# Nanobody mutations at the interface with a DUF1493 family protein

The target is a DUF1493 family protein from Bacteroidota.

Target sequence: MEKEFNELKLFLSEFWSYNITKIKEEYSLDDLGMYGDDKRDFLKAFFEKFDIDSEDMNYEKFCEPEIFNPLSFIFKKMKNEKIKIPINHLVSVIKKRKWFDPT

Starting nanobody, numbered sequentially along its chain: QVQLVESGGGLVQAGGSLRLSCAASGYTDDIVRYGWYRQAPGKERELVAGIKLASGRTYYADSVKGRFTISRDNAKNTVYLQMNSLKPEDTAVYYCAATLIGQEDVLYWGQGTQVTVSS

This is the structural model for those sequences.
């Protein structure tokens, strides 16, 4: 658990400039400020970095389209309709080396 | 806590340019997004431009696309709005805003800087 979580935190700080001391396992990618194309780009890099079989990934379930105004009702509605991906779920995916949807 | 201070506003003739700056202080390592908003007299505050710090991706209101550019320096504590081809309709108070990690619904605001574009 802690090994894979630490590896994921390091990857987050290397891939984008996150402060790793502020990352909590219960945070979702949305809590990290990943929206739209950022979420998709991160997930693709994540699968490559950790050698994850991503055959079962359906990005439409998780990734909203890029949208101009994050305070708009439409953006908030679209975001609420997408399944959240917690950091601790990504840790489980690293251990399994295969994508599966979070519950 | 994050504090934001805007600067660079002023009076400029139509067709001119201004560059706004927003200096952030406090827990700046927690910032995940910046936005520039503006509010004209009698109107609601509107988002003009935004930048996501993780990816560096930017976005713009249609009314300013091609004329305004949001950017930040490598130190990550200052964000800019370069405003070119200014029009009288751009006259407003311009506000810097930021969102912190884990607090996506909360905006921290600066005090604003006045931009006045004369015809």
């Amino acid at each position: 658990m802690e090994k894979e979580f630490n590896e994921l935190k390091l990857f987050l700080s290397e891939f984008w400039s996150y402060n790793i001391t502020k990352i909590k396992e219960e945070y979702s990618l949305d809590d990290l400020g990943m929206y739209g194309d950022d979420k998709r780009d991160f997930l693709k890099a994540f699968f490559e970095k950790f050698d994850i079989d991503s055959e079962d990934m359906n990005y439409e379930k998780f990734c909203e389209p890029e949208i101009f105004n994050p305070l708009s009702f439409i953006f908030k509605k679209m975001k609420n309709e997408k399944i959240k991906i917690p950091i601790n779920h990504l840790v489980s995916v690293i251990k399994k080396r295969k994508w599966f949807d979070p519950t | 806590q994050v504090q934001l201070v805007e600067s660079g506003g002023g009076l400029v003739q139509a067709g001119g340019s201004l560059r706004l700056s927003c200096a952030a202080s406090g827990y700046t390592d927690d910032i995940v997004r910046y936005g520039w908003y503006r509010q004209a007299p009698g109107k609601e505050r509107e988002l003009v431009a935004g930048i996501k710090l993780a990816s560096g991706r930017t976005y713009y209101a249609d009314s300013v696309k091609g004329r305004f550019t949001i950017s930040r320096d490598n130190a990550k504590n200052t964000v800019y709005l370069q405003m070119n081809s200014l029009k009288p309709e751009d006259t407003a108070v311009y506000y810097c805003a930021a969102t912190l990690i884990g607090q996506e619904d909360v905006l921290y605001w600066g005090q604003g800087t006045q931009v006045t574009v004369s015809s």

All structures and binding effects here are computed, and only experiments could confirm them.

## CDR2 and the neighboring loops

The first step puts serine in place of the binder's Ala54, which packs against target Trp16 and Tyr18, and arginine in place of Leu107, which contacts target Leu71. Incorporating both is predicted to reduce affinity sharply. No reliable binding mode emerges, although a charge beside a leucine is plausibly unfavorable.

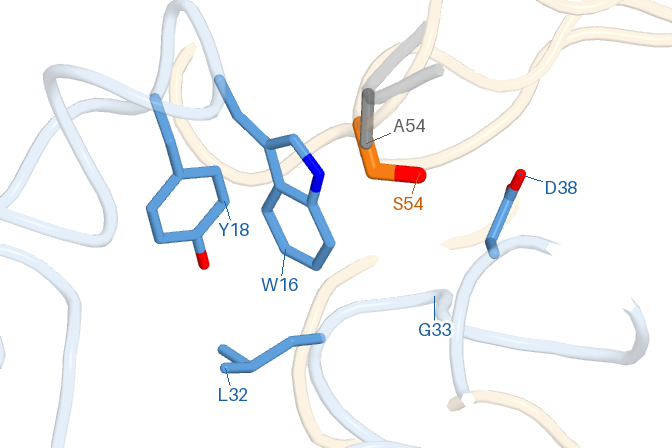
Serine in place of Ala54 near target Trp16 and Tyr18, with the old side chain gray, the new one orange and target residues blue. Only one of the repeated predictions is pictured each time, with dashes for its possible hydrogen bonds; the discussion ignores those that don't recur across predictions.

The next step places isoleucine at both Val32, which touches target Gly33, and Arg57, which forms salt bridges with target Asp38 and Asp41. The computed outcome is a destabilized complex. Its geometry is uncertain, but isoleucine cannot replace arginine's charge pairing.

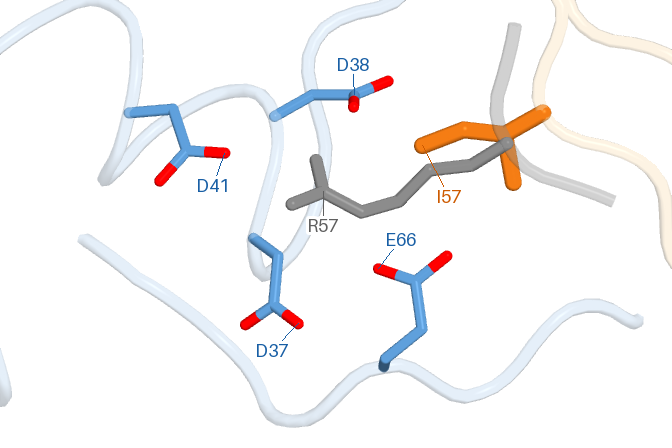
Isoleucine in place of Arg57, beside target Asp37, Asp38 and Asp41.

Asparagine in place of Asp29 alters a CDR1 residue that only grazes target Asn19. Against the starting design, this variant loses on predicted affinity. The model settles on no arrangement, and so faint a contact does not explain the loss.

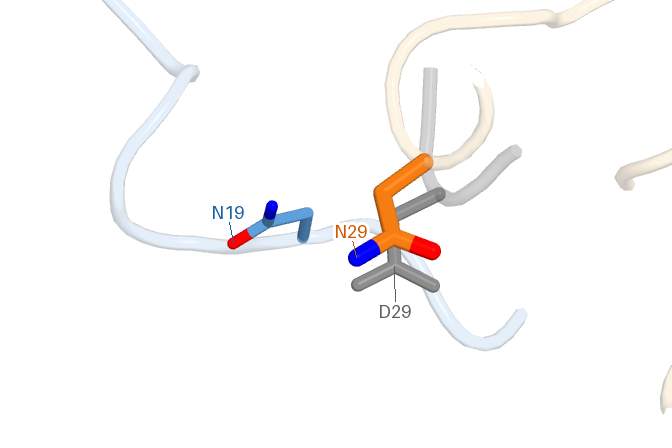
Asparagine in place of Asp29, near target Asn19.

Proline in place of Ser55 is paired with phenylalanine in place of Tyr59. The serine contacts target Trp16 and hydrogen-bonds to target Asp38, while the tyrosine rests on target Phe68. In predicted binding, the advantage goes to the starting design. The variant cannot be placed reliably, but losing the serine's hydroxyl may contribute.

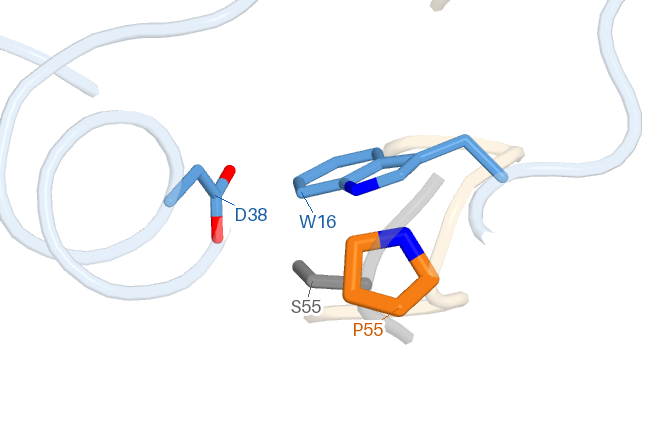
Proline in place of Ser55, with target Trp16 and Asp38.

Histidine in place of Ala54, again beside target Trp16 and Tyr18, comes with threonine in place of Val106, which has no lasting contact. Incorporating them is predicted to boost affinity greatly, and this becomes the best design so far. His54 hydrogen-bonds to the backbone of target Trp16 and packs against target Tyr18, as suits a polar ring at an aromatic site. Thr106 makes no steady contact, so histidine is the likelier contributor, though this step cannot separate them.

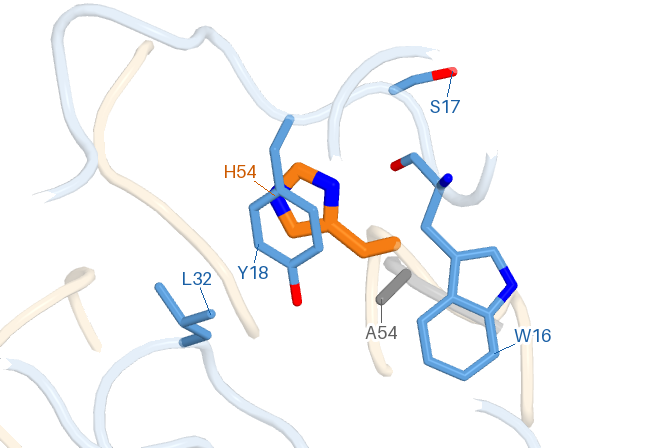
Histidine in place of Ala54, with target Trp16, Ser17 and Tyr18.

## Charged contacts across the three loops

Threonine in place of the binder's Asp30 removes a salt bridge with target Lys22. Leucine in place of Glu104 removes others with target Lys79 and Lys84, along with a like charge near target Asp31. The expected outcome is a less stable complex. Thr30 still touches the lysine, and Leu104 packs against target Asp30, Asp31 and Tyr35, but these contacts apparently fail to repay the lost interactions.

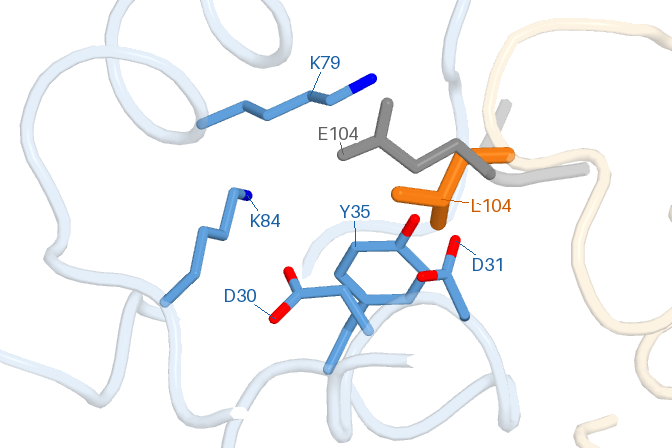
Leucine in place of Glu104, among target Asp31, Tyr35, Lys79 and Lys84.

Valine in place of Ser55 and histidine in place of Arg57 change two partners of target Asp38. Against the best design so far, the variant loses heavily on predicted affinity. No dependable structure results. Valine lacks a hydroxyl and histidine is short and mostly neutral, so the aspartate is probably poorly served.

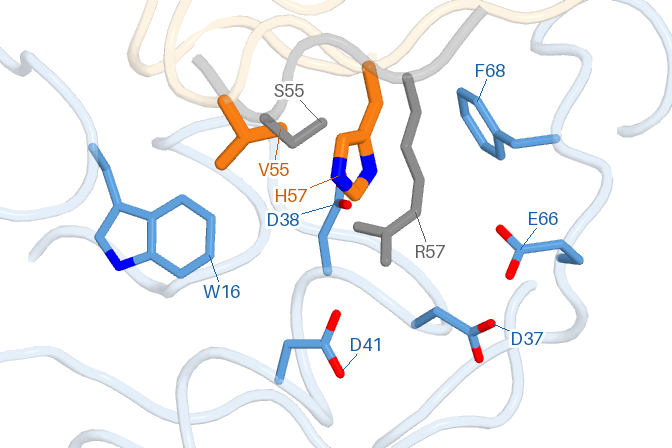
Valine in place of Ser55 and histidine in place of Arg57, near target Trp16, Asp38 and Asp41.

Glycine in place of Asp30, the partner of target Lys22, accompanies leucine in place of Gly102, whose backbone hydrogen-bonds to that of target Asp31. The modelled advantage lies firmly with the best design so far. Gly30 loses contact, Leu102 packs against target Tyr27 and Asp31 without the backbone bond, and the binder shifts. A side chain at 102 may prevent the close approach that glycine allows.

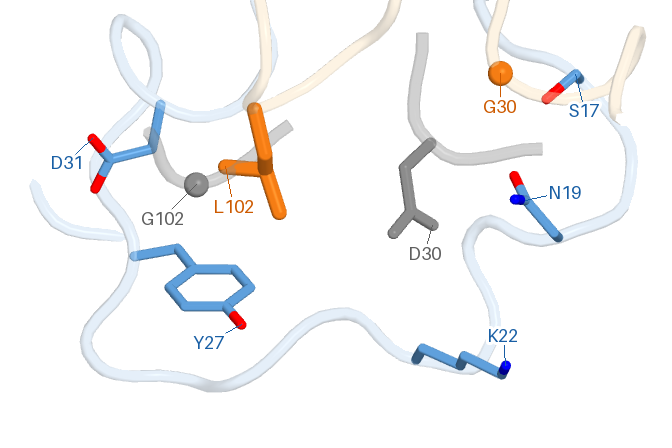
Leucine in place of Gly102 and glycine in place of Asp30, with target Lys22, Tyr27 and Asp31.

The following step tries glycine in place of Ser55, by target Trp16 and Asp38, and lysine in place of Glu104, by target Lys79 and Lys84. Incorporating these is expected to reduce affinity substantially. Gly55 merely brushes target Trp16, and Lys104 hardly reaches target Asp31. The lost hydrogen bond and a positive charge near the lysines could both matter.

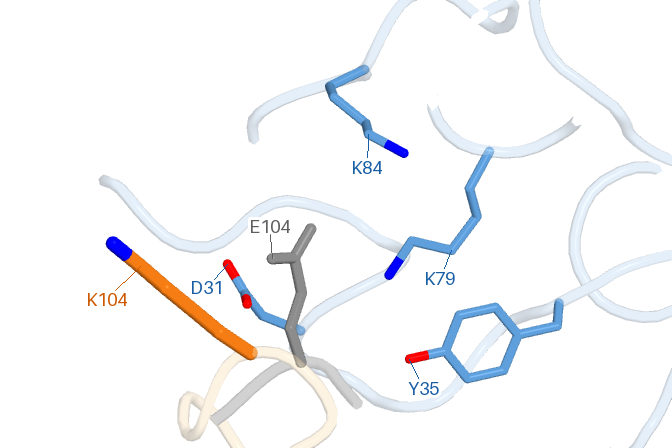
Lysine in place of Glu104, with target Asp31, Lys79 and Lys84.

Leucine in place of Arg57 and tryptophan in place of Asp105 remove salt bridges, the former with target Asp38 and Asp41, the latter with target Lys79. The predicted outcome is marked destabilization. The binding mode is unresolved, but nonpolar side chains would leave these target charges without those partners.

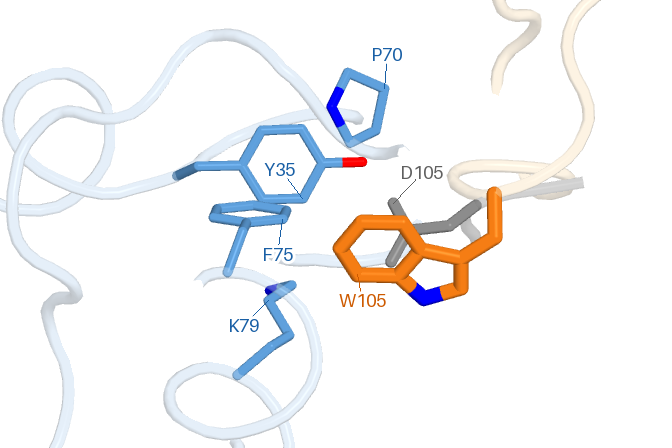
Tryptophan in place of Asp105, near target Tyr35, Phe75 and Lys79.

Lysine in place of Arg33, which lies against target Tyr35, is combined with leucine in place of Ile101, which contacts target Lys22, Tyr27 and Leu32. Conservative as both are, the variant loses to the best design so far by a wide margin in computed affinity. Leu101 keeps the same neighbors, while Lys33 only skims target Tyr35 and Pro70. These modest changes do not explain so large a loss.

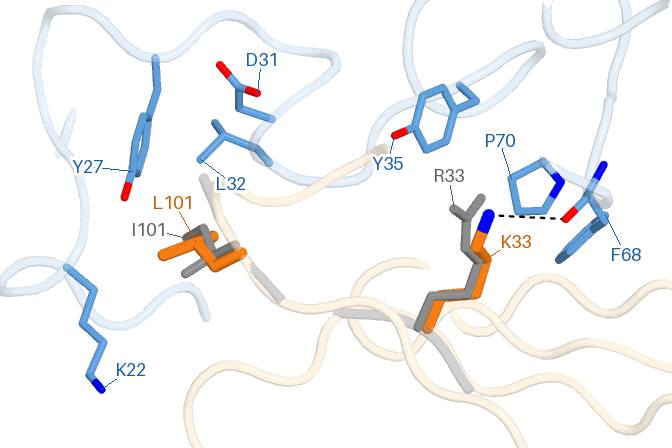
Leucine in place of Ile101 and lysine in place of Arg33, with target Leu32, Tyr35 and Pro70.

## The surface around target Trp16 and Asp38

Serine in place of His54 is tested alone, removing the ring that meets target Trp16 and Tyr18. Predicted binding strongly favors the best design so far. Ser54 touches both aromatics and hydrogen-bonds to target Trp16 and Asp38, so a longer list of contacts need not mean a better design. Histidine probably fills this site more fully.

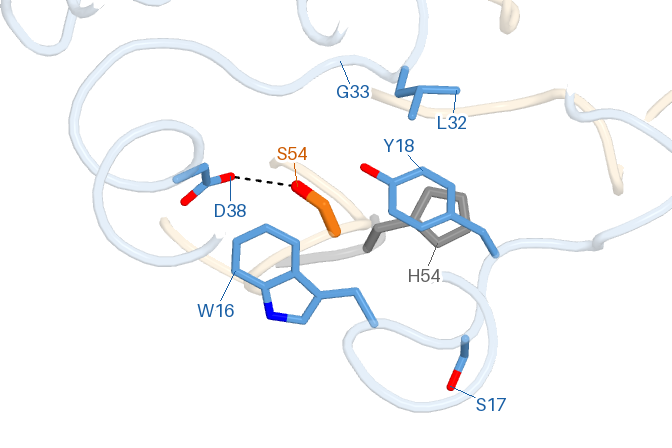
Serine in place of His54, with target Trp16, Tyr18 and Asp38.

Phenylalanine in place of Arg33, at target Tyr35, comes with arginine in place of Lys52, which forms salt bridges with target Asp38 and Glu66. Incorporating the pair is predicted to boost affinity, and both are carried forward. Arg52 keeps those bridges and a hydrogen bond to the backbone of target Tyr35, and now packs against that residue too. Phe33 only grazes target Phe68 and Pro70, while the binder's Tyr37 gains a hydrogen bond to target Asn69. Either mutation could be responsible.

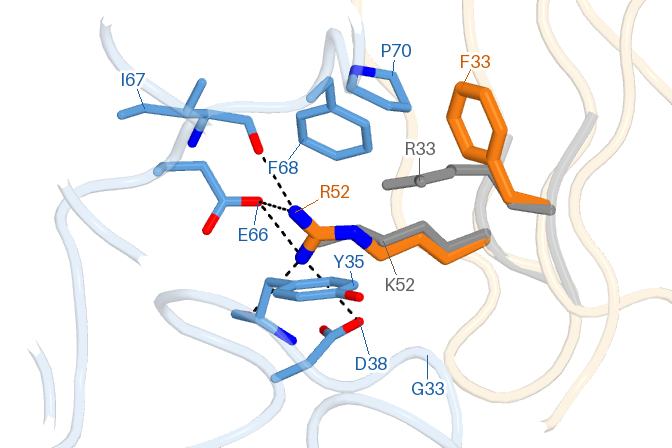
Arginine in place of Lys52 and phenylalanine in place of Arg33, with target Tyr35, Asp38, Glu66 and Phe68.

Serine in place of Arg52 gives up those salt bridges, and alanine in place of His54 restores the original residue beside target Trp16. The computed outcome is a destabilized complex. The binder moves, Ser52 scarcely reaches target Gly33 and Asp38, and Ala54 packs without a hydrogen bond. Both side chains may be too short to anchor the loop.

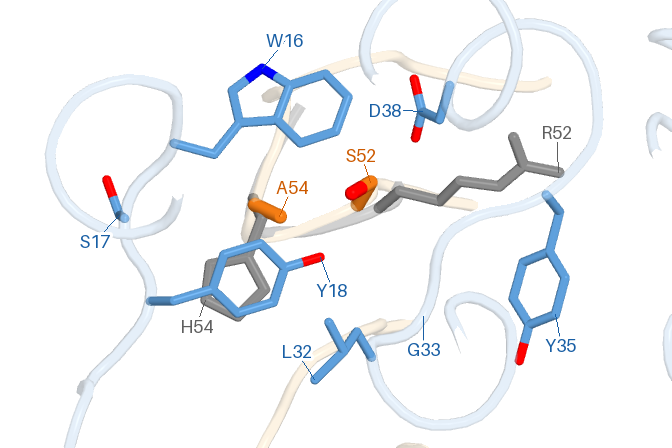
Serine in place of Arg52 and alanine in place of His54, with target Trp16, Gly33 and Asp38.

Tyrosine in place of Asp30 and proline in place of Ser55 alter the partners of target Lys22 and Asp38, respectively. Against the best design so far, the variant loses badly on expected affinity. Both new residues still touch those partners, but the salt bridge and hydrogen bond vanish and the binder shifts. Packing alone seems a poor substitute here.

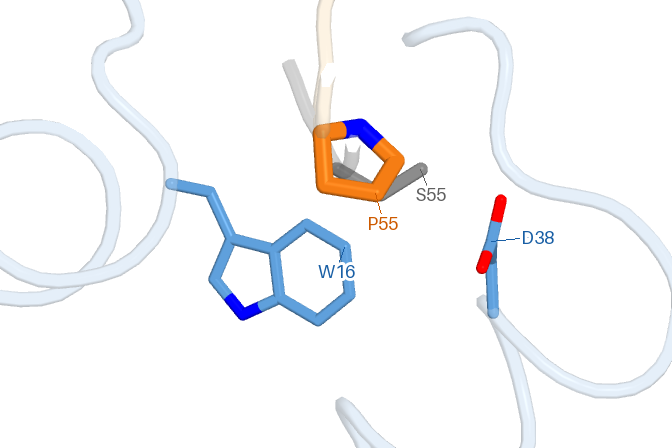
Proline in place of Ser55, between target Trp16 and Asp38.

Asparagine in place of Arg52, alone, removes the charge that pairs with target Asp38 and Glu66. The predicted advantage goes to the variant, which becomes the best design so far. Asn52 hydrogen-bonds to target Asp38 and the backbone of target Gly33, and the binder resettles with Phe33 against target Gly33, Tyr35 and Leu71. Position 52 thus appears to need well-placed hydrogen bonds, which serine did not supply, more than a charge.

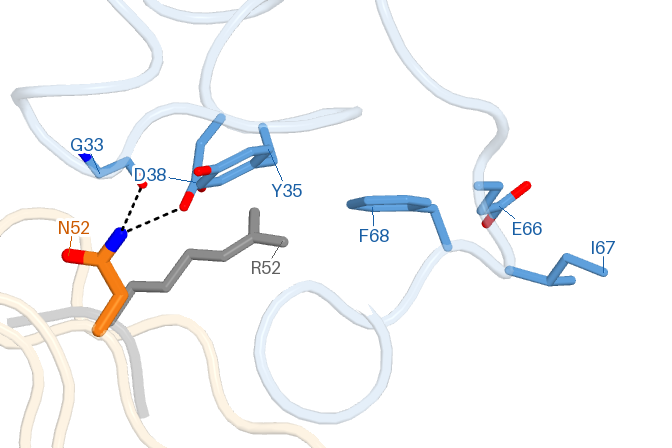
Asparagine in place of Arg52, with target Gly33, Asp38 and Glu66.

## Target Asp31 and the patch around Pro70

Serine in place of Tyr59, now lying on target Asn69 and Pro70, is joined by arginine in place of Gly102, the backbone partner of target Asp31. Incorporating them is predicted to reduce affinity severely. Ser59 makes only faint contact with target Ile67. Arg102 forms a salt bridge with target Asp31, but the backbone bond is lost, as is the hydrogen bond from His54. As with leucine, bulk at 102 may unseat the loops.

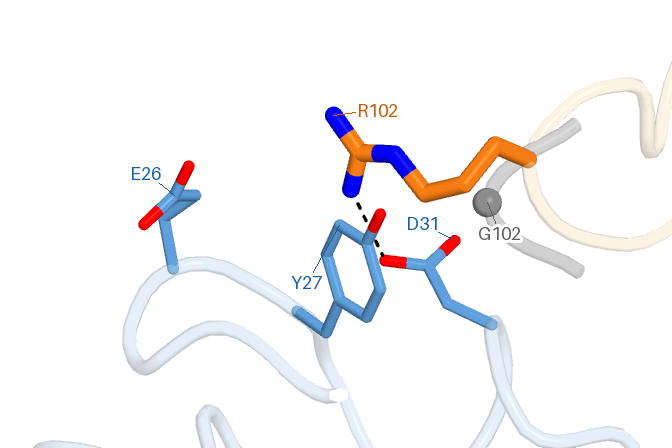
Arginine in place of Gly102, with target Glu26, Tyr27 and Asp31.

Leucine in place of Phe33, which contacts target Gly33, Tyr35, Pro70 and Leu71, accompanies proline in place of Glu104, which pairs with target Lys84 but sits near target Asp30 and Asp31. The modelled outcome is a more stable complex, and both are kept. Leu33 packs against target Pro70 and Leu71, Pro104 rests on target Asp31, and Val32 regains target Gly33. Proline may stiffen CDR3 while removing repulsion. Relief of charge alone is a doubtful explanation, since variants with leucine or lysine here fared worse, though each carried another mutation.

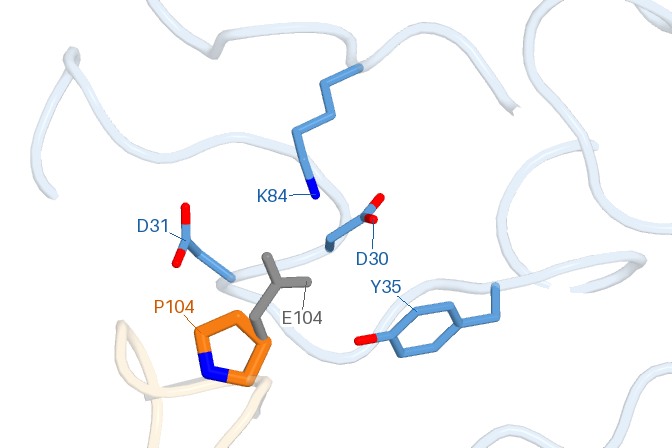
Proline in place of Glu104, with target Asp30, Asp31 and Lys84.

## What the target asks of a binder

The best design overall carries Leu33, Asn52, His54, Pro104 and Thr106. It is predicted to bind far better than the starting nanobody, with a confidently modelled interface.

Its sequence is: QVQLVESGGGLVQAGGSLRLSCAASGYTDDIVLYGWYRQAPGKERELVAGINLHSGRTYYADSVKGRFTISRDNAKNTVYLQMNSLKPEDTAVYYCAATLIGQPDTLYWGQGTQVTVSS

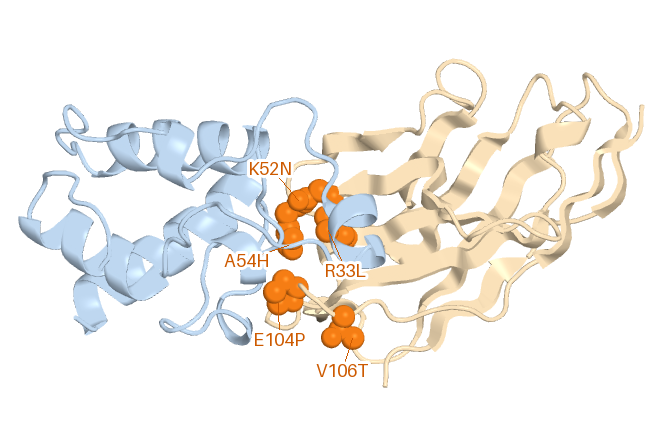
The final complex, with the target pale blue, the binder pale orange and side chains that differ from the start as orange spheres.

The predictions favor a CDR2 that surrounds target Asp38 with hydrogen-bond donors: asparagine at 52, serine at 55, and arginine at 57, which also pairs with target Asp41. Beside target Trp16 and Tyr18, they prefer histidine at 54. The binder's Asp30 answers target Lys22, Ile101 packs against target Lys22 and Leu32, and glycine at 102 with proline at 104 suits target Asp31.

The target's stretch from Pro70 to Phe75 is met by largely nonpolar packing from the binder's Leu33, Tyr59 and Leu107, together with framework residues Tyr37, Arg45, Leu47 and Trp109.

The predictions disfavor serine at 54, bulk at 102, and loss of the hydroxyl at 55 or the charges at 30 and 57. Only the first was tested alone; the others rest on paired mutations and are less certain.